Designing a minibinder against a cyanobacterial acyl carrier protein

The binder covered a mostly helical surface of an acyl carrier protein from Cyanobacteriota, where small and hydrophobic side chains lay between acidic ones. Every structure and outcome described here came from computational prediction, and none from experiment.

Target: MQTSISDSTQVPNHPTDGSQTSPTAEVIQGWIIDYVAQVLEIEPEQVNTQAAFDQYGLDSATAISLICHIEALSGRELSPTLLYDLPSIKVLSQRLAANFSSVVHK

Starting binder: NEEIYELMMDFLDEMEEKHPELKELKEELEELIEDAKENGDEDLAEVAADFYFEFYDFDPDLAGEAKSFFKKLLKLIR

A model of the two together, with the target as the first chain:
Amino acid sequence: MQTSISDSTQVPNHPTDGSQTSPTAEVIQGWIIDYVAQVLEIEPEQVNTQAAFDQYGLDSATAISLICHIEALSGRELSPTLLYDLPSIKVLSQRLAANFSSVVHK
Amino acid sequence: NEEIYELMMDFLDEMEEKHPELKELKEELEELIEDAKENGDEDLAEVAADFYFEFYDFDPDLAGEAKSFFKKLLKLIR
Repeated sequence: MQTSISDSTQVPNHPTDGSQTSPTAEVIQGWIIDYVAQVLEIEPEQVNTQAAFDQYGLDSATAISLICHIEALSGRELSPTLLYDLPSIKVLSQRLAANFSSVVHK
Repeated sequence: NEEIYELMMDFLDEMEEKHPELKELKEELEELIEDAKENGDEDLAEVAADFYFEFYDFDPDLAGEAKSFFKKLLKLIR
């Protein structure tokens, strides 16, 4: 049968999906976007992922709470040093993905 | 909130009993708490954040207990 319609039982794509257990930067960014949107009471689409956290008016306690939230979601411990330079959401998500991959490397 | 400050004082006493080398840190954090009490409590979450960062800067190996305590405090504050 032609496979141009998607839902076929050909699943060669699935065998490649589970090799990584760590979340990607995109997944982590989604977690952070949802958290920030909830705190600011705005829609996720309104969250500017390139703005630094202090441009949102988020304080240090909120940023640490976000890190703790990500720890709960990922099951990993994270260092507060990730927050020292007040990163943007995009930068933070990339750092977290690297942290998770680093633990796997070591 | 006076209960939050009392919890912080109790935590400092408990940590110093386990780790006497924390005496100087405890004294600095007690002053931070007293200053926060005099200025009102709008800074309570910031005080908790500073509290955790100070333990981490002093000794990351001790910071795990401070992180757990920070999480408890933040639930009470927020």

The 78-residue binder met this surface through helices 3 and 4 and its terminal loop. Each round's substitutions were made in the binder and compared with the incumbent, the best design so far.

1. With E46D and F53A, predicted binding was essentially unchanged. On helix 3, the shorter D46 remained near the like charge of target D59 but gained hydrogen bonds to the backbone of target S60 and A61. F53 had rested against target I64, P80 and Y84, whereas alanine only grazed that patch. Gains and losses may have cancelled, and the starting design stayed.

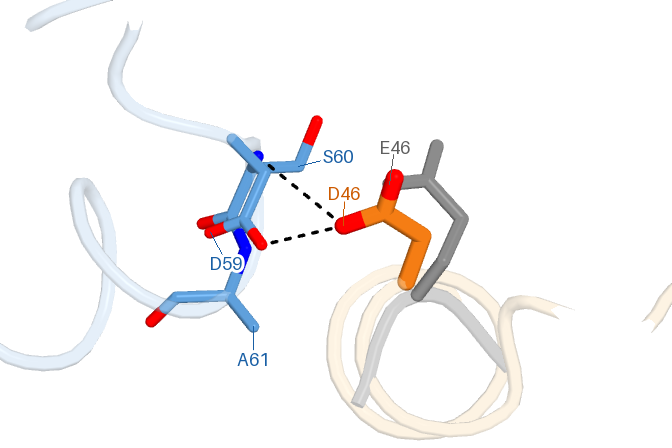
E46D near target D59, S60 and A61, with the old side chain gray, the new one orange and target residues blue. Dashes in these pictures mark polar contacts in a single prediction; some don't hold up in repeat predictions, and the text doesn't count them.

2. Y52L, K67Y and R78I made the binder far less likely to bind, by the model. No reliable placement emerged. Y52 had covered target I64 and P80, K67 had formed a salt bridge with target E71, and R78 had paired with target D59 and hydrogen-bonded to T62. Losing positive charges against an acidic surface was a plausible cause, though the smaller residue at 52 could also have mattered.

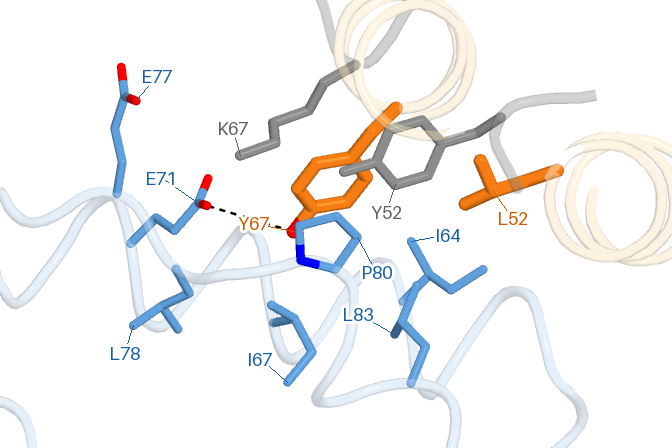
K67Y and Y52L with target I64, E71, L78 and P80.

3. The modelled interface improved with F53L and G64K. Leucine kept the packing against target I64 and P80 but let go of Y84. On helix 4, where glycine had made no lasting contact, K64 formed a salt bridge with target E77, and binder L74 now touched target A61. The added charge pair was an attractive explanation, but neither substitution was tested alone. This variant became the incumbent.

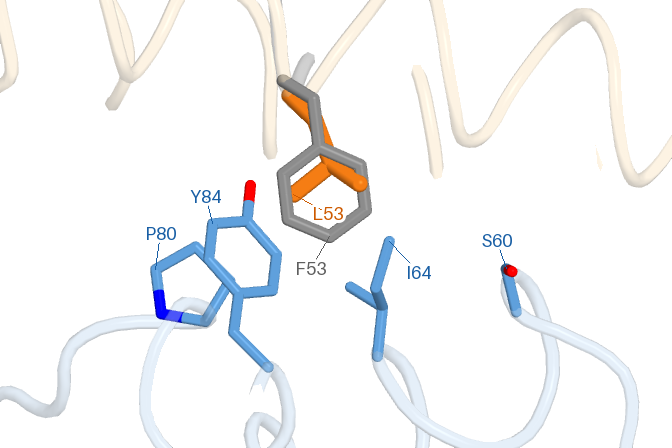
F53L beside target I64, P80 and Y84.

4. Y52F, F70T and L74G left predicted binding much weaker, with no dependable docking. Y52 had lain against target I64 and P80, F70 against A61 and I64, and L74 against A61. Phenylalanine preserved the ring at 52, but threonine and glycine stripped hydrophobic bulk from helix 4 and probably made it less stable as well.

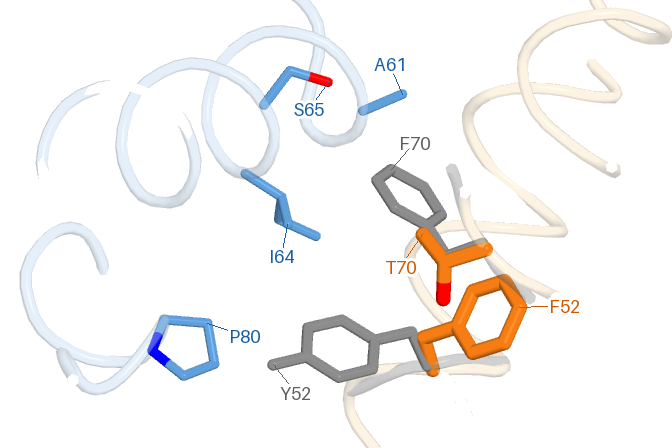
F70T and Y52F, overlaid on the earlier pose, with target A61, I64 and P80.

5. L7K, E24D and L74M were predicted to stabilize the complex, and all were carried forward. Positions 7 and 24, on helices 1 and 2, made no persistent target contact before or after. M74 leaned on target A61 just as leucine had, so the contacts did not explain the gain.

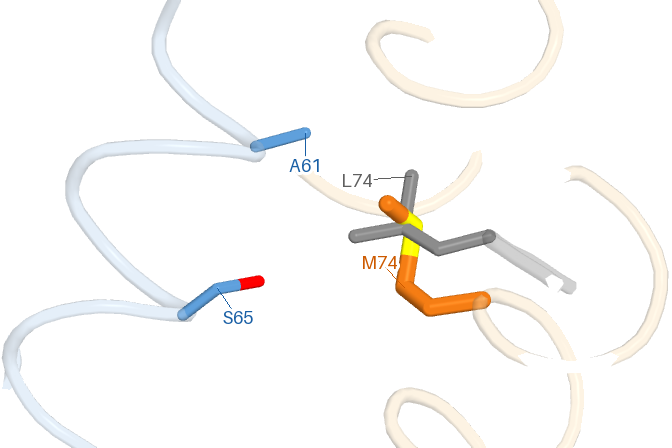
L74M next to target A61 and S65.

6. After D43N, A49W and Y52V, the modelled interface deteriorated sharply. The model could no longer place the binder with confidence. Neutralizing loop residue D43 should have eased repulsion from target D59. However, A49 had fitted against target S60 and A61, where tryptophan probably lacked room, and valine removed the ring that had covered target I64 and P80.

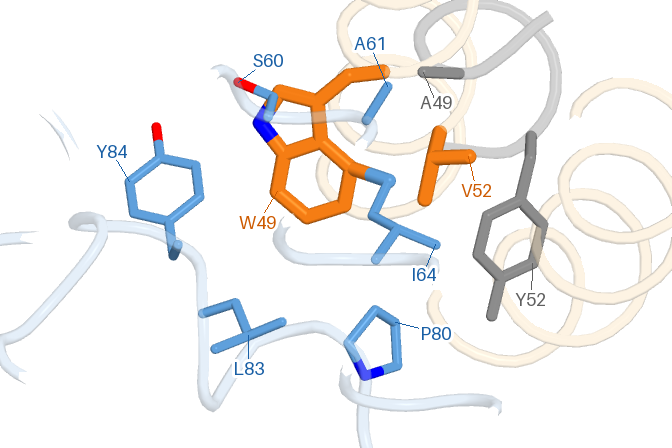
A49W and Y52V with target S60, A61, I64 and P80.

7. Predicted binding was stronger with L53I, D57E and S68E. Isoleucine retained target I64 and P80 and added T81 and L83, suggesting that its branched shape suited this patch. E57, like the aspartate before it, only brushed the target, and position 68 stayed out of contact. Although binder F70 lost its hold on target A61, this variant took over as incumbent.

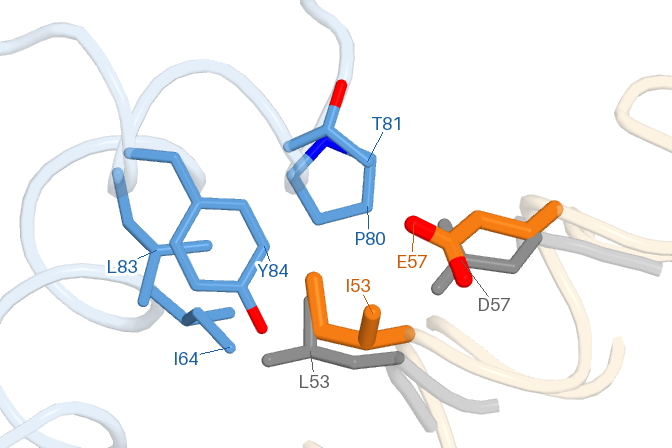
L53I and D57E with target I64, P80, T81, L83 and Y84.

8. L25P, I53L and L62D were predicted to destabilize the complex severely. No trustworthy pose remained. Leucine at 53 had been accepted earlier, so giving up isoleucine's wider packing seemed an insufficient explanation. L25 and L62 had no regular target contacts, but proline in helix 2 and a charge replacing leucine in helix 4 could have damaged the binder's own fold.

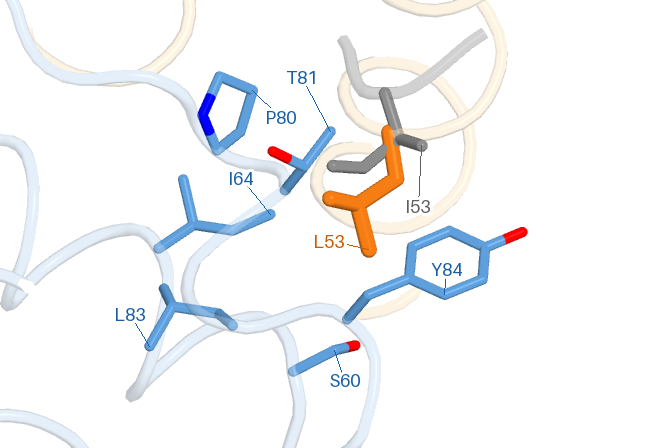
I53L among target I64, P80, T81 and L83.

9. E46A, K71A and R78H gave a design much less likely to bind, by the model, and without a credible pose. In the incumbent, E46 hydrogen-bonded to target S60 and the backbone of S60 and A61, K71 lay against target C68, and R78 paired with target D59. Alanines could supply neither the hydrogen bonds nor the reach, and mostly neutral histidine was probably a poor replacement for arginine.

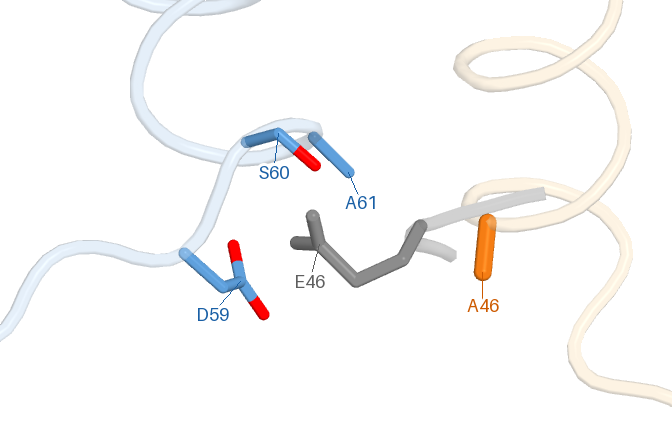
E46A near target D59, S60 and A61.

10. With A49G, K64Q and R78M, the modelled interface deteriorated greatly. Glycine only skimmed target S60 and A61, Q64 lost the salt bridge to target E77, and M78 no longer engaged target D59 or T62. Binder E46 also lost its hydrogen bonds to target S60. A new hydrogen bond from binder D50 to that serine, and renewed packing of F70 on target A61, evidently did not compensate.

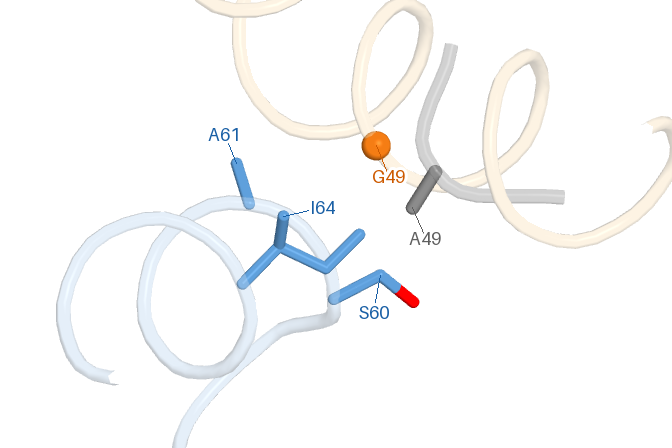
A49G facing target S60, A61 and I64.

11. Predicted binding was far weaker for E46D, F70Y and K71I. D46 lost glutamate's hydrogen bonds while staying close to target D59; since aspartate had reached the backbone in round 1, length alone was unlikely to explain this. Y70 kept its packing and added hydrogen bonds to target S65 and the A61 backbone, but I71 scarcely reached target C68. Binder I53 and Y56 also lost contact with target T81, suggesting a shifted fit.

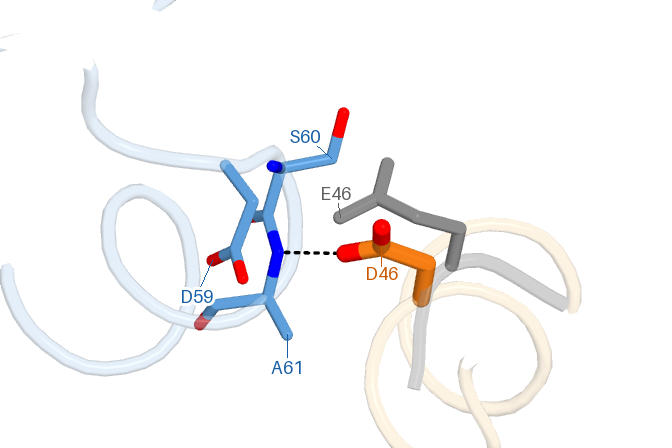
E46D alongside target D59, S60 and A61.

12. E46D, I53L and F70D were predicted to destabilize the complex heavily, leaving its arrangement uncertain. The first two had each appeared in designs that held up. That cast suspicion on F70D, which replaced a ring lying against target I64 and C68 with a charge that would be costly to bury.

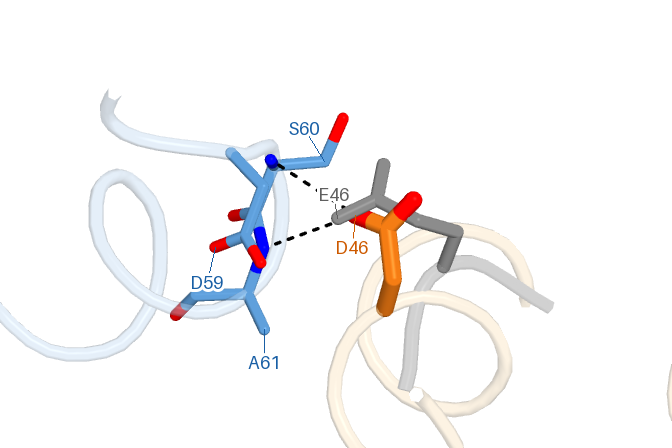
E46D with target D59, S60 and A61.

13. E17A, I53L and L62D made the binder far less likely to bind, by the model. Again it found no secure placement. E17, on helix 1, had not engaged the target, and among these positions only I53 had, around target I64 and P80. The recurrence of L62D from round 8 hinted at a folding problem.

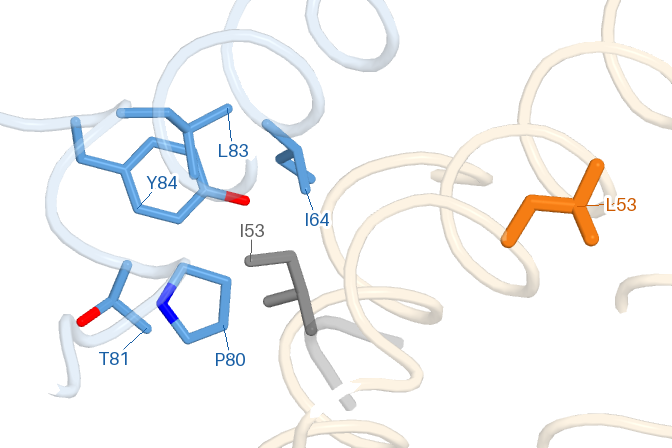
I53L, overlaid on the earlier pose, with target I64, P80, T81 and L83.

14. The modelled interface deteriorated drastically with E46L, Y56E and R78F, and no convincing pose survived. Leucine could not reproduce the hydrogen bonds of E46, nor phenylalanine the salt bridge of R78. Y56 had hydrogen-bonded to target S79 and covered P80 and T81, a broad contact that glutamate was unlikely to match.

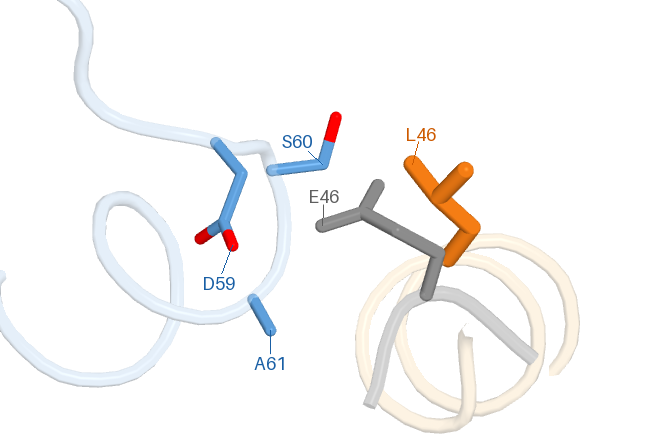
E46L, overlaid on the earlier pose, near target D59, S60 and A61.

15. E46F, K67N and F70I produced much weaker predicted binding and no settled pose. They removed the polar group facing target S60 and A61, the charge paired with target E71, and the ring against target I64 and C68. Any of these losses could have contributed.

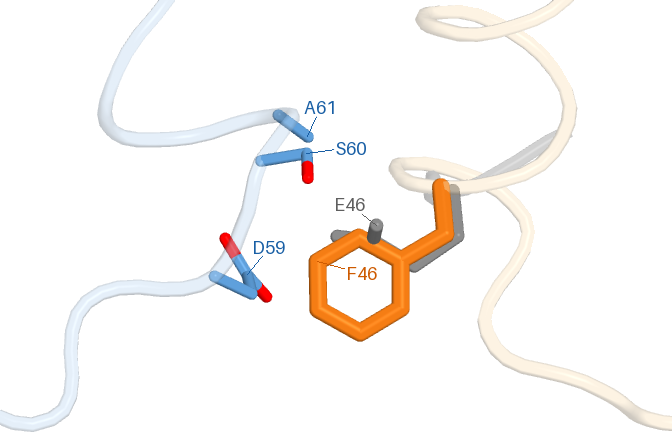
E46F, overlaid on the earlier pose, beside target D59, S60 and A61.

16. D61K and L62D were predicted to destabilize the complex greatly. The binder could not be positioned reliably, although neither helix 4 residue had maintained contact with the target. Every variant carrying L62D had fared this way, which suggested that the leucine supported the fold, though the substitution was never tested alone.

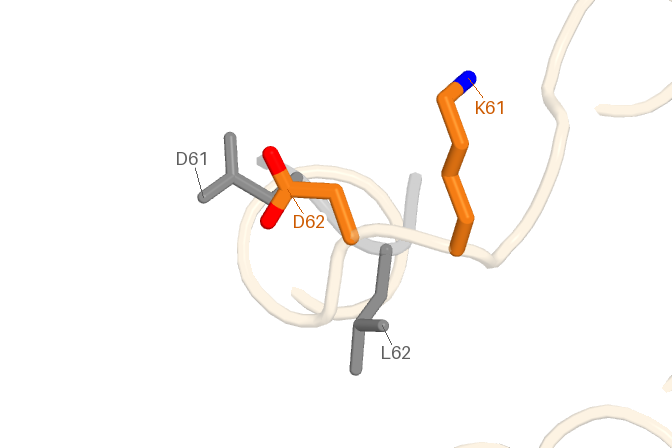
D61K and L62D, overlaid on the earlier pose, with no target residue close enough to be drawn.

The best design was the incumbent from round 7, carrying L7K, E24D, F53I, D57E, G64K, S68E and L74M. Its interface was modelled confidently, and its predicted binding was far stronger than that of the start.

Final binder: NEEIYEKMMDFLDEMEEKHPELKDLKEELEELIEDAKENGDEDLAEVAADFYIEFYEFDPDLAKEAKEFFKKLMKLIR

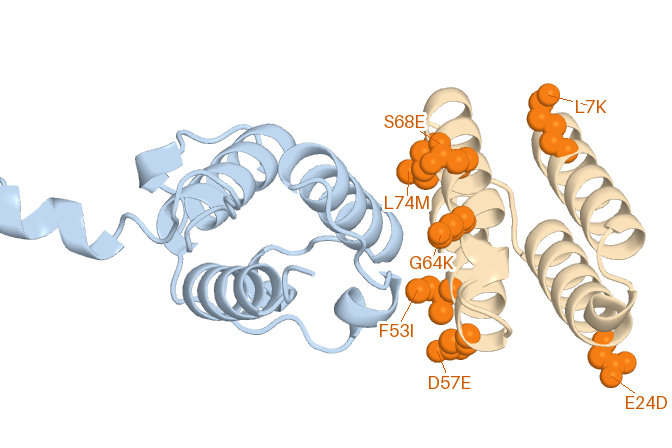
The final complex, with the target pale blue, the binder pale orange and side chains that differ from the start as orange spheres.

The predictions favored a hydrophobic center with positive charges around it. On the binder, this meant aromatic Y52, Y56 and F70 and branched I53 over the target patch around I64, C68 and P80, with small A49 and hydrophobic M74 against target A61. Binder K64, K67 and R78 paired with target E77, E71 and D59, respectively, while E46 offered hydrogen bonds to target S60 and A61, and the long K71 side chain reached target C68.

Because substitutions always came in groups, these preferences remained inferences. The predictions argued against removing those positive charges, shrinking or charging the aromatic positions, placing tryptophan or glycine at 49, making 46 nonpolar, and putting aspartate or proline where leucines probably held the binder together.